User: How can a nanobody grip a site where greasy side chains and exposed strand backbone sit among charged loops? The target is human Sushi domain-containing protein 2 (SUSD2).

Target sequence: RLASAFGDPHFVTFDGTNFTFNGRGEYVLLEAALTDLRVQARAQPGTMSNGTETRGTGLTAVAVQEGNSDVVEVRLANRTGGLEVLLNQEVLSFTEQSWMDLKGMFLSVAAGDRVSIMLASGAGLEVSVQGPFLSVSVLLPEKFLTHTHGLLGTLNNDPTDDFTLHSGRVLPPGTSPQELFLFGANWTVHNASSL

Starting nanobody: EVQLVESGGGLVQPGGSLRLSCAASGFRFRSFGMSWVRQAPGKGLEWIGRIYFGGNQEYNPSLKSLVTISRDNSKNTLYLQMNSLRAEDTATYYCAKGRFRETPSQTMEYTFDYWGQGTTVTVSS

Modelled complex:
């Protein structure tokens, strides 16, 4: 099952719910206790080609870890407009190879602007550049059914509970913009949980 | 052609230490996770641990306190440091090359595709 986040930022949950959450900060896209999978993203204003900030926010970085795997972060590169990949907080070079076997995952880079991550669980992450922001896609195998939380929703073939807060409270369909912001803010990453 | 050649085995007294080496060629060593496996006489294979790109490591929990895996990508060499050796650590030690592979069912499975010839360690008084 596929979920995505792109643009300003627009989210499509695993069960197909669409919403926009124009927050600023770090957020939980996905948590799945089944394999201890965590995917977090940073949302902030982008920088346009003329040096000014965008009016809204979008994703500028995404990080992933599963269990005690290596930690991979993919972010927009300063000044070049491409992608930068960090392995355990150290910037990687791809001059000698375009792929590598990491603890708990397989990492590859295509054309310097597309990063693919395959996790041991079978979960996949694809990151590319889209304008001033990242486009992020997450693919989950069926074993994750009923095991997901975060901004990308609950994977249970029922989109009506995709706006589930950390407490377990479910916001109803047709939620107001103010309530959607509460949903997004509820999944804020705190310093101790940051990847 | 992929080649893995282990060395550094021999006789060591209980409580002693030994460092094994594995010289690799025929592939991009730096990109692959590399593993150590051992086989005691008359026993099955026992996975010792693995080291990945960037140096992160994973160990068999029963051996974690006794062993350290490292690699030198400039020399295409994998190392196994063993300490506080016991008679039950007597075995042939192999290095192995493997990686995660996507299965037809779209899951990931770690497989070994090449093995060295092994180096024998004997722990004896």
């Amino acid at each position: 099952r596929l979920a995505s986040a792109f643009g300003d930022p627009h989210f499509v949950t695993f069960d197909g719910t669409n919403f926009t959450f124009n927050g600023r900060g770090e957020y939980v896209l996905l948590e799945a206790a089944l394999t201890d999978l965590r995917v977090q993203a940073r949302a902030q204003p982008g920088t346009m080609s003329n040096g000014t900030e965008t009016r809204g926010t979008g994703l500028t970085a995404v990080a992933v870890q599963e269990g005690n795997s290596d930690v991979v972060e993919v972010r927009l590169a300063n000044r070049t407009g491409g992608l930068e990949v960090l392995l355990n907080q150290e910037v990687l070079s791809f001059t000698e190879q375009s792929w590598m076997d990491l603890k708990g995952m397989f990492l590859s880079v295509a054309a310097g602007d597309r990063v693919s991550i395959m996790l041991a669980s079978g979960a996949g992450l694809e990151v590319s550049v889209q304008g001033p922001f990242l486009s992020v896609s997450v693919l989950l195998p069926e074993k994750f059914l009923t095991h997901t939380h975060g901004l990308l929703g609950t994977l249970n073939n029922d989109p009506t509970d995709d706006f589930t807060l950390h407490s377990g409270r479910v916001l109803p369909p047709g939620t107001s913009p103010q309530e959607l912001f509460l949903f997004g803010a509820n999944w804020t990453v705190h310093n101790a949980s940051s990847l | 052609e992929v080649q893995l050649v282990e060395s550094g085995g021999g006789l060591v007294q209980p409580g002693g230490s030994l460092r094994l080496s594995c010289a690799a060629s025929g592939f991009r060593f730096r990109s692959f996770g590399m593993s150590w496996v051992r086989q005691a006489p008359g026993k099955g294979l026992e996975w010792i641990g693995r080291i990945y790109f960037g140096g992160n490591q994973e160990y068999n929990p029963s051996l974690k306190s006794l062993v350290t895996i490292s690699r030198d990508n400039s020399k295409n060499t994998l190392y196994l440091q063993m300490n506080s050796l016991r008679a039950e650590d007597t075995a042939t030690y192999y290095c192995a090359k493997g990686r995660f592979r996507e299965t037809p069912s779209q899951t990931m499975e770690y497989t070994f595709d090449y093995w060295g010839q092994g180096t024998t360690v004997t722990v004896s008084s």

Model: It has to cover nonpolar surface while finding partners for the polar groups it takes out of water. All structures and binding outcomes here are predictions from modeled complexes, not measurements. Numbering is sequential along each chain, with no antibody scheme. Each variant is compared with the parent sequence, the best design so far.

User: Does p.Gly33Tyr + p.Asn56Gln make a weaker or a stronger binder?

Model: A weaker one, by prediction. In the parent sequence, the backbone of CDR1 Gly33 hydrogen-bonds to target Asp101, while CDR2 Asn56 bonds to target Asp70 and rests against target Lys103. The variant has no reliable placement. Either larger side chain might crowd these contacts.

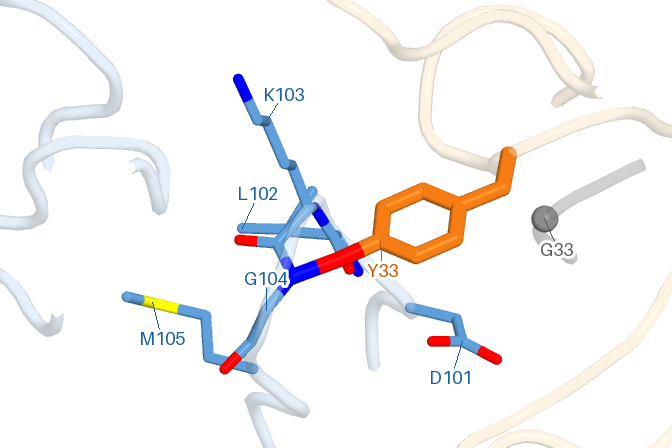
Binder p.Gly33Tyr near target Asp101 through Met105, with the old side chain gray, the new one orange and target residues blue. In every panel, a dashed line is a polar contact in that particular model; some don't hold up in repeat predictions, and the text doesn't count them.

User: Were the binder to carry p.Phe32Trp + p.Phe100Ser, how would it fare?

Model: Likely worse than the parent sequence. CDR1 Phe32 lies against target Trp99, and CDR3 Phe100 covers target Gly104 and Ala120. Enlarging one ring or removing the other could spoil that fit, but the new complex is too uncertain to say which.

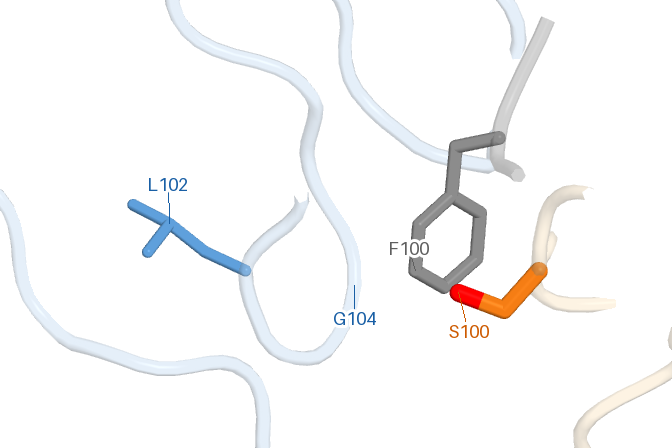
Binder p.Phe100Ser near target Leu102 and Gly104, with the old binder laid onto the new pose.

User: Would p.Gly98Trp be expected to raise or lower binding?

Model: Lower it, most likely. CDR3 Gly98 only grazes target Asp101, and the tryptophan variant finds no convincing position. There may be no room for an indole, or the loop may need glycine's backbone freedom.

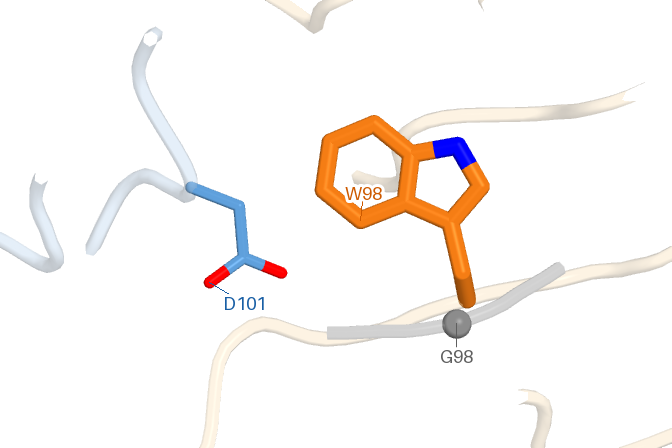
Binder p.Gly98Trp beside target Asp101.

User: Does p.Phe32Tyr + p.Gln57Thr strengthen the binder's hold?

Model: Yes, predicted binding is far stronger, and both mutations enter the parent sequence. Binder Tyr32 lies against target Trp99 as phenylalanine did, and CDR2 Thr57 brushes target Lys103 as glutamine did. Tyrosine adds a hydroxyl and threonine is shorter and branched, but these similar contacts do not explain the gain.

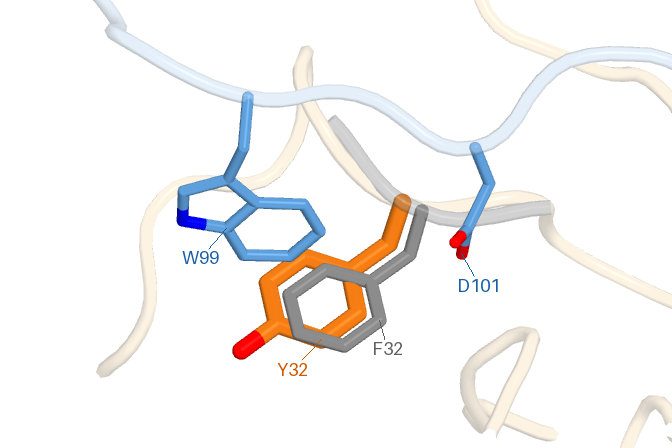
Binder p.Phe32Tyr beside target Trp99 and Asp101.

User: Is p.Gln106Lys a gain-of-affinity mutation?

Model: No, predicted affinity falls sharply. CDR3 Gln106 only skims target Ser121 and Gly122, and with lysine the binder has no dependable docking position. A positive charge may be unwelcome here, though such light contact leaves the size of the loss unexplained.

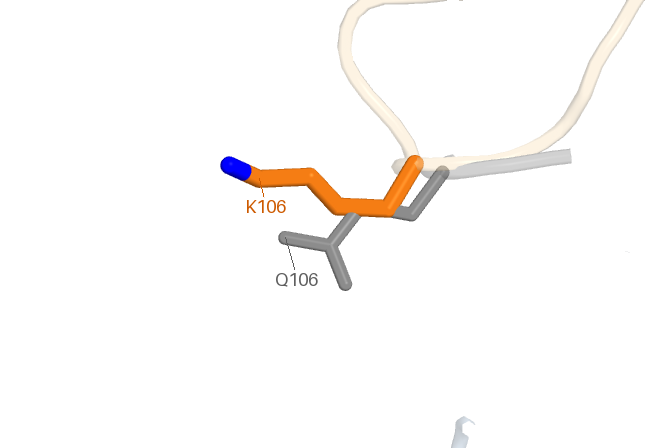
Binder p.Gln106Lys, with no target residue close enough to be drawn.

User: Is the binder stronger or weaker with p.Phe53Trp + p.Phe100Glu?

Model: Far weaker, the predictions say. CDR2 Phe53 nestles among target Leu87, Gln97, Met100 and Leu102, while binder Phe100 now meets target Gly104 and Met105. Both use their backbones to bond with target Asp101. The variant cannot be placed reliably. Tryptophan may overfill the first, mostly nonpolar patch, and glutamate's charge could be costly to bury in the second.

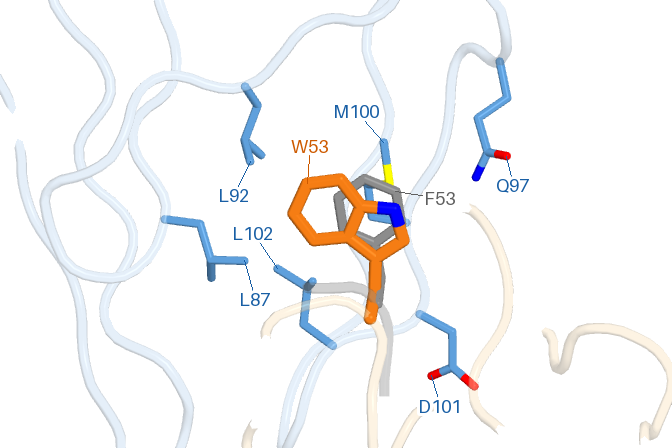
Binder p.Phe53Trp among target Leu87, Leu92, Gln97, Met100 and Leu102.

User: How would a binder carrying p.Tyr52Trp fare?

Model: Likely far worse than the parent sequence. CDR2 Tyr52 lies along target Asp101, Leu102 and Lys103, and no trustworthy complex emerges with tryptophan. Since this mutation stands alone, it suggests that tyrosine's shape or hydroxyl matters beyond simply being aromatic.

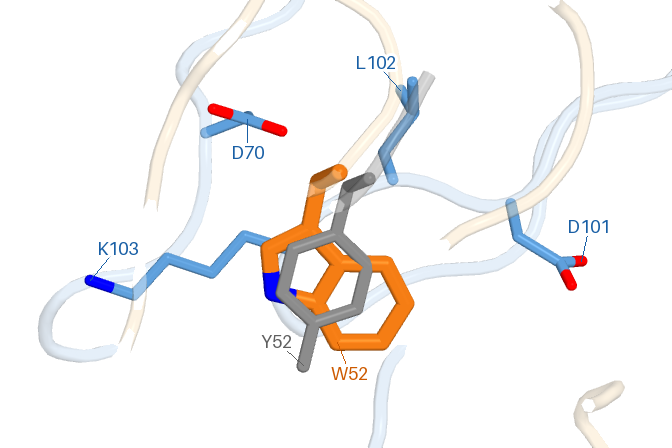
Binder p.Tyr52Trp near target Asp70, Asp101, Leu102 and Lys103.

User: Should p.Tyr32Phe + p.Gln106Ile raise or lower binding?

Model: It is expected to lower it greatly. The binder loses the hydroxyl on the ring facing target Trp99 and the amide near target Ser121 and Gly122, and its placement becomes uncertain. That fits a preference for Tyr32, Gln106 or both in the binder, without separating them.

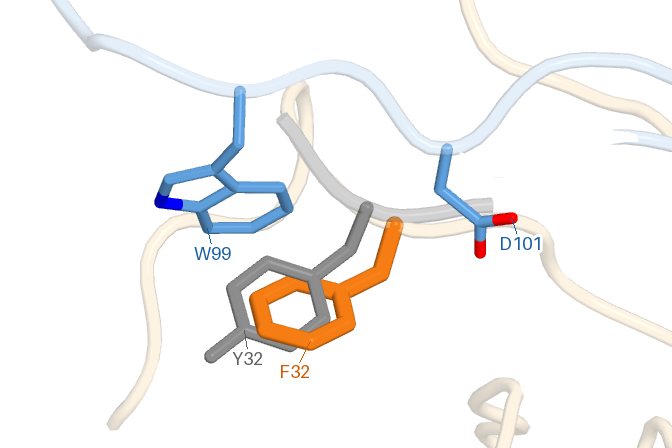
Binder p.Tyr32Phe beside target Trp99 and Asp101.

User: Does p.Phe100Trp + p.Met108Leu tighten the hold on the target?

Model: Yes, modeled binding strengthens, and both mutations carry forward. Binder Trp100 keeps phenylalanine's contacts with target Gly104 and Met105, also presses against target Asp101, Phe106 and Ala120, and hydrogen-bonds to the target backbone at Leu102 and Met105. CDR3 Leu108, like methionine, covers target Met118, Leu119 and Ala120, pairing backbones with the last.

Elsewhere, target Asp101 loses its bond to binder Gly33 but gains one from binder Tyr110, and the backbone of binder Thr57 bonds to target Lys103. The indole's broad face and NH plausibly suit this mix of nonpolar surface and backbone, although leucine may contribute too.

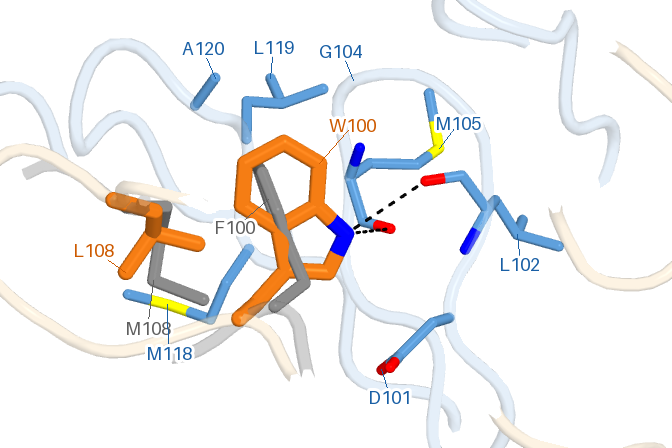
Binder p.Phe100Trp + p.Met108Leu near target Asp101, Leu102, Gly104, Met105 and Met118 through Ala120.

User: Does p.Asn56Thr + p.Arg99Asn bring a gain in affinity?

Model: No, computed affinity drops steeply. Binder Thr56 keeps asparagine's contacts with target Asp70 and Lys103 and adds a hydrogen bond to target Asn88. CDR3 position 99 only grazes target Asp101 either way. Among other shifts, binder Arg28 gains a salt bridge to target Glu96, while binder Ser31 and Tyr52 lose packing against target Trp99 and Asp101, respectively. These mixed changes do not explain the drop, though removing a positive charge near an aspartate might matter.

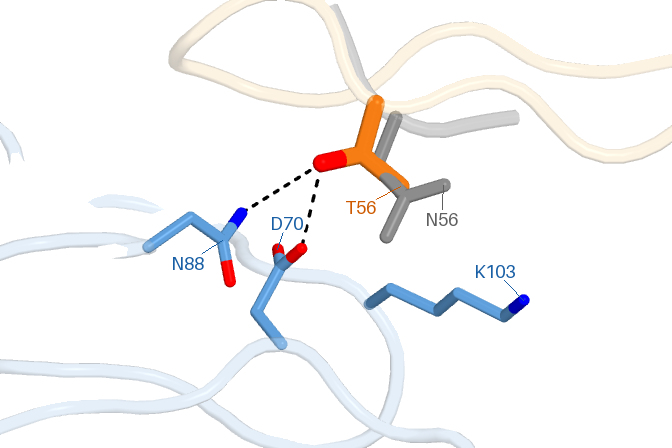
Binder p.Asn56Thr beside target Asp70, Asn88 and Lys103.

User: Does p.Ser31Arg + p.Asn56Phe leave the binder weaker or stronger?

Model: Much weaker, by prediction. CDR1 Ser31 touches target Trp99 and bonds to the target backbone there and at Asp101, while binder Asn56 bonds to target Asp70. No credible arrangement emerges for the variant. Arginine may crowd the strand, and a phenyl ring cannot replace asparagine's hydrogen bond.

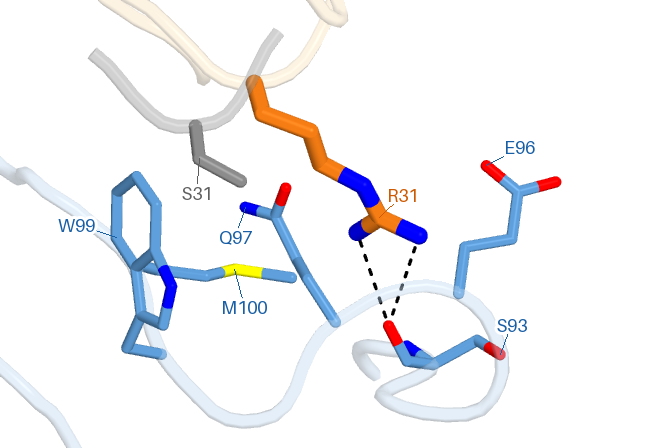
Binder p.Ser31Arg near target Glu96, Gln97, Trp99 and Met100.

User: Were the binder to carry p.Asn56Ser + p.Glu102Ile, how would it compare?

Model: Likely slightly better, so both join the parent sequence. Binder Ser56 retains the bond to target Asp70 and contact with target Lys103, but gives up packing against the aspartate. CDR3 Glu102 had no steady partner, whereas Ile102 reaches target Met118. Binder Arg30 loses a bond to target Gln97. The added nonpolar contact may outweigh these losses, but neither mutation is isolated.

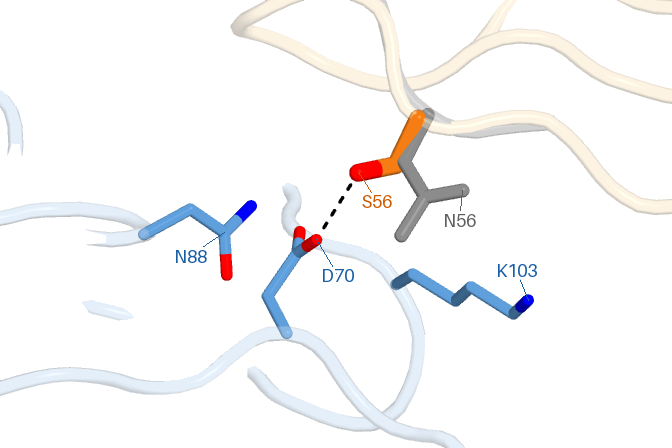
Binder p.Asn56Ser beside target Asp70, Asn88 and Lys103.

User: Would p.Ser56Arg + p.Thr107Val raise or lower binding?

Model: Lower it, and by a large predicted margin. Binder Ser56 sits by target Asp70 and Lys103, and CDR3 Thr107 leans on target Ser121. The variant's position is unresolved. Arginine might pair with the aspartate, but it is long and could repel the lysine, while valine removes a hydroxyl beside a polar residue.

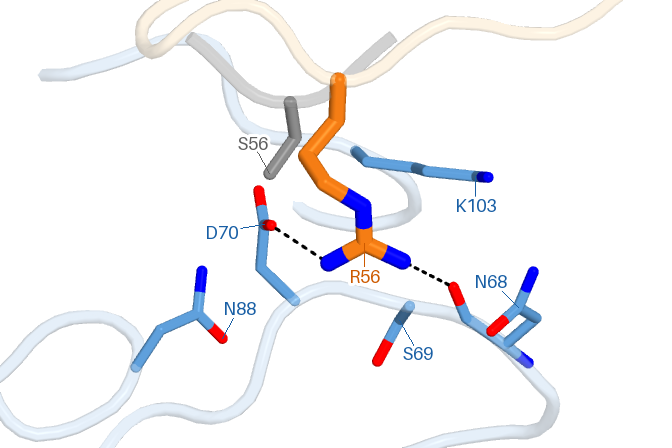
Binder p.Ser56Arg near target Asn68, Ser69, Asp70, Asn88 and Lys103.

User: Does p.Ser31Thr + p.Tyr52Trp strengthen the grip?

Model: No, modeled binding weakens. Binder Thr31 keeps the backbone bond to target Asp101 but engages target Gln97 instead of Trp99. Binder Trp52 meets the same residues as tyrosine. Although binder Arg28 gains a salt bridge to target Glu96, binder Tyr32 and Phe53 lose their packing against target Trp99 and Leu87, respectively. Added bulk may displace these neighboring rings. The loss agrees with p.Tyr52Trp alone, leaving threonine's role unclear.

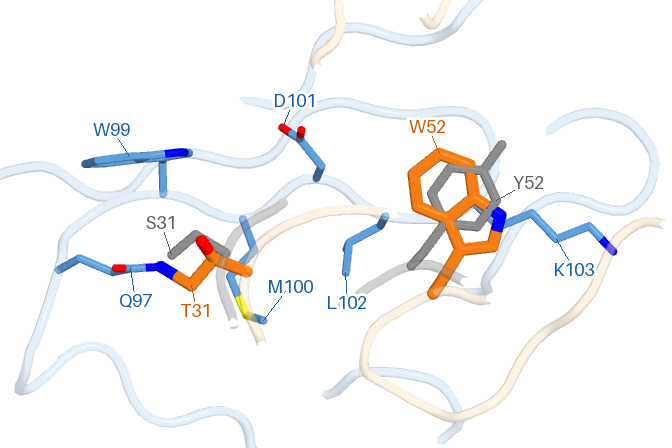
Binder p.Ser31Thr + p.Tyr52Trp near target Gln97 and Trp99 through Lys103.

User: Which design ranks highest, and what does this target want?

Model: The highest-ranked carries p.Phe32Tyr + p.Asn56Ser + p.Gln57Thr + p.Phe100Trp + p.Glu102Ile + p.Met108Leu. It is predicted to bind far better than the start, with a confidently modeled interface.

Its sequence: EVQLVESGGGLVQPGGSLRLSCAASGFRFRSYGMSWVRQAPGKGLEWIGRIYFGGSTEYNPSLKSLVTISRDNSKNTLYLQMNSLRAEDTATYYCAKGRWRITPSQTLEYTFDYWGQGTTVTVSS

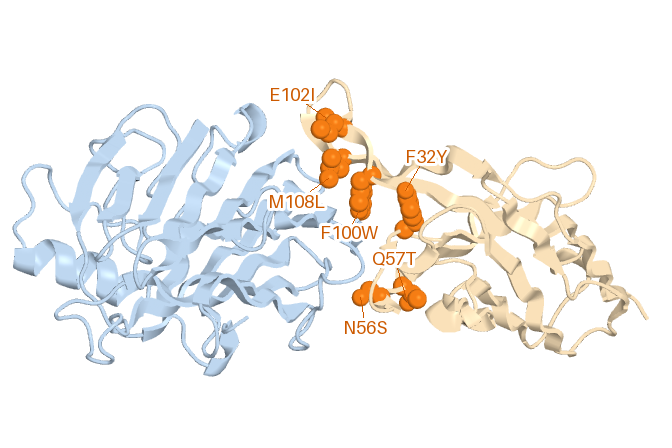
The whole final complex, with the target pale blue, the binder pale orange and side chains that differ from the start as orange spheres.

The predictions favor a binder that hydrogen-bonds to the target backbone from Asp101 to Met105 and surrounds that stretch with fitted aromatics: Tyr52, Phe53 and Trp100, with binder Tyr32 against nearby target Trp99. Nonpolar Ile102 and Leu108 on the binder cover target Met118. Polar groups meet the charges, with binder Arg30 at target Glu96, binder Tyr110 at target Asp101, and a small hydrogen-bonding residue, binder Ser56, at target Asp70.

They also favor keeping the binder's Tyr52, Gly98 and Gln106, where single mutations show that tryptophan at the first two and lysine at the third should be avoided. More tentatively, because the evidence comes from paired mutations, they favor Thr57 in the binder and disfavor extra bulk at its positions 31, 33, 53 and 56, or a small or acidic side chain at its position 100.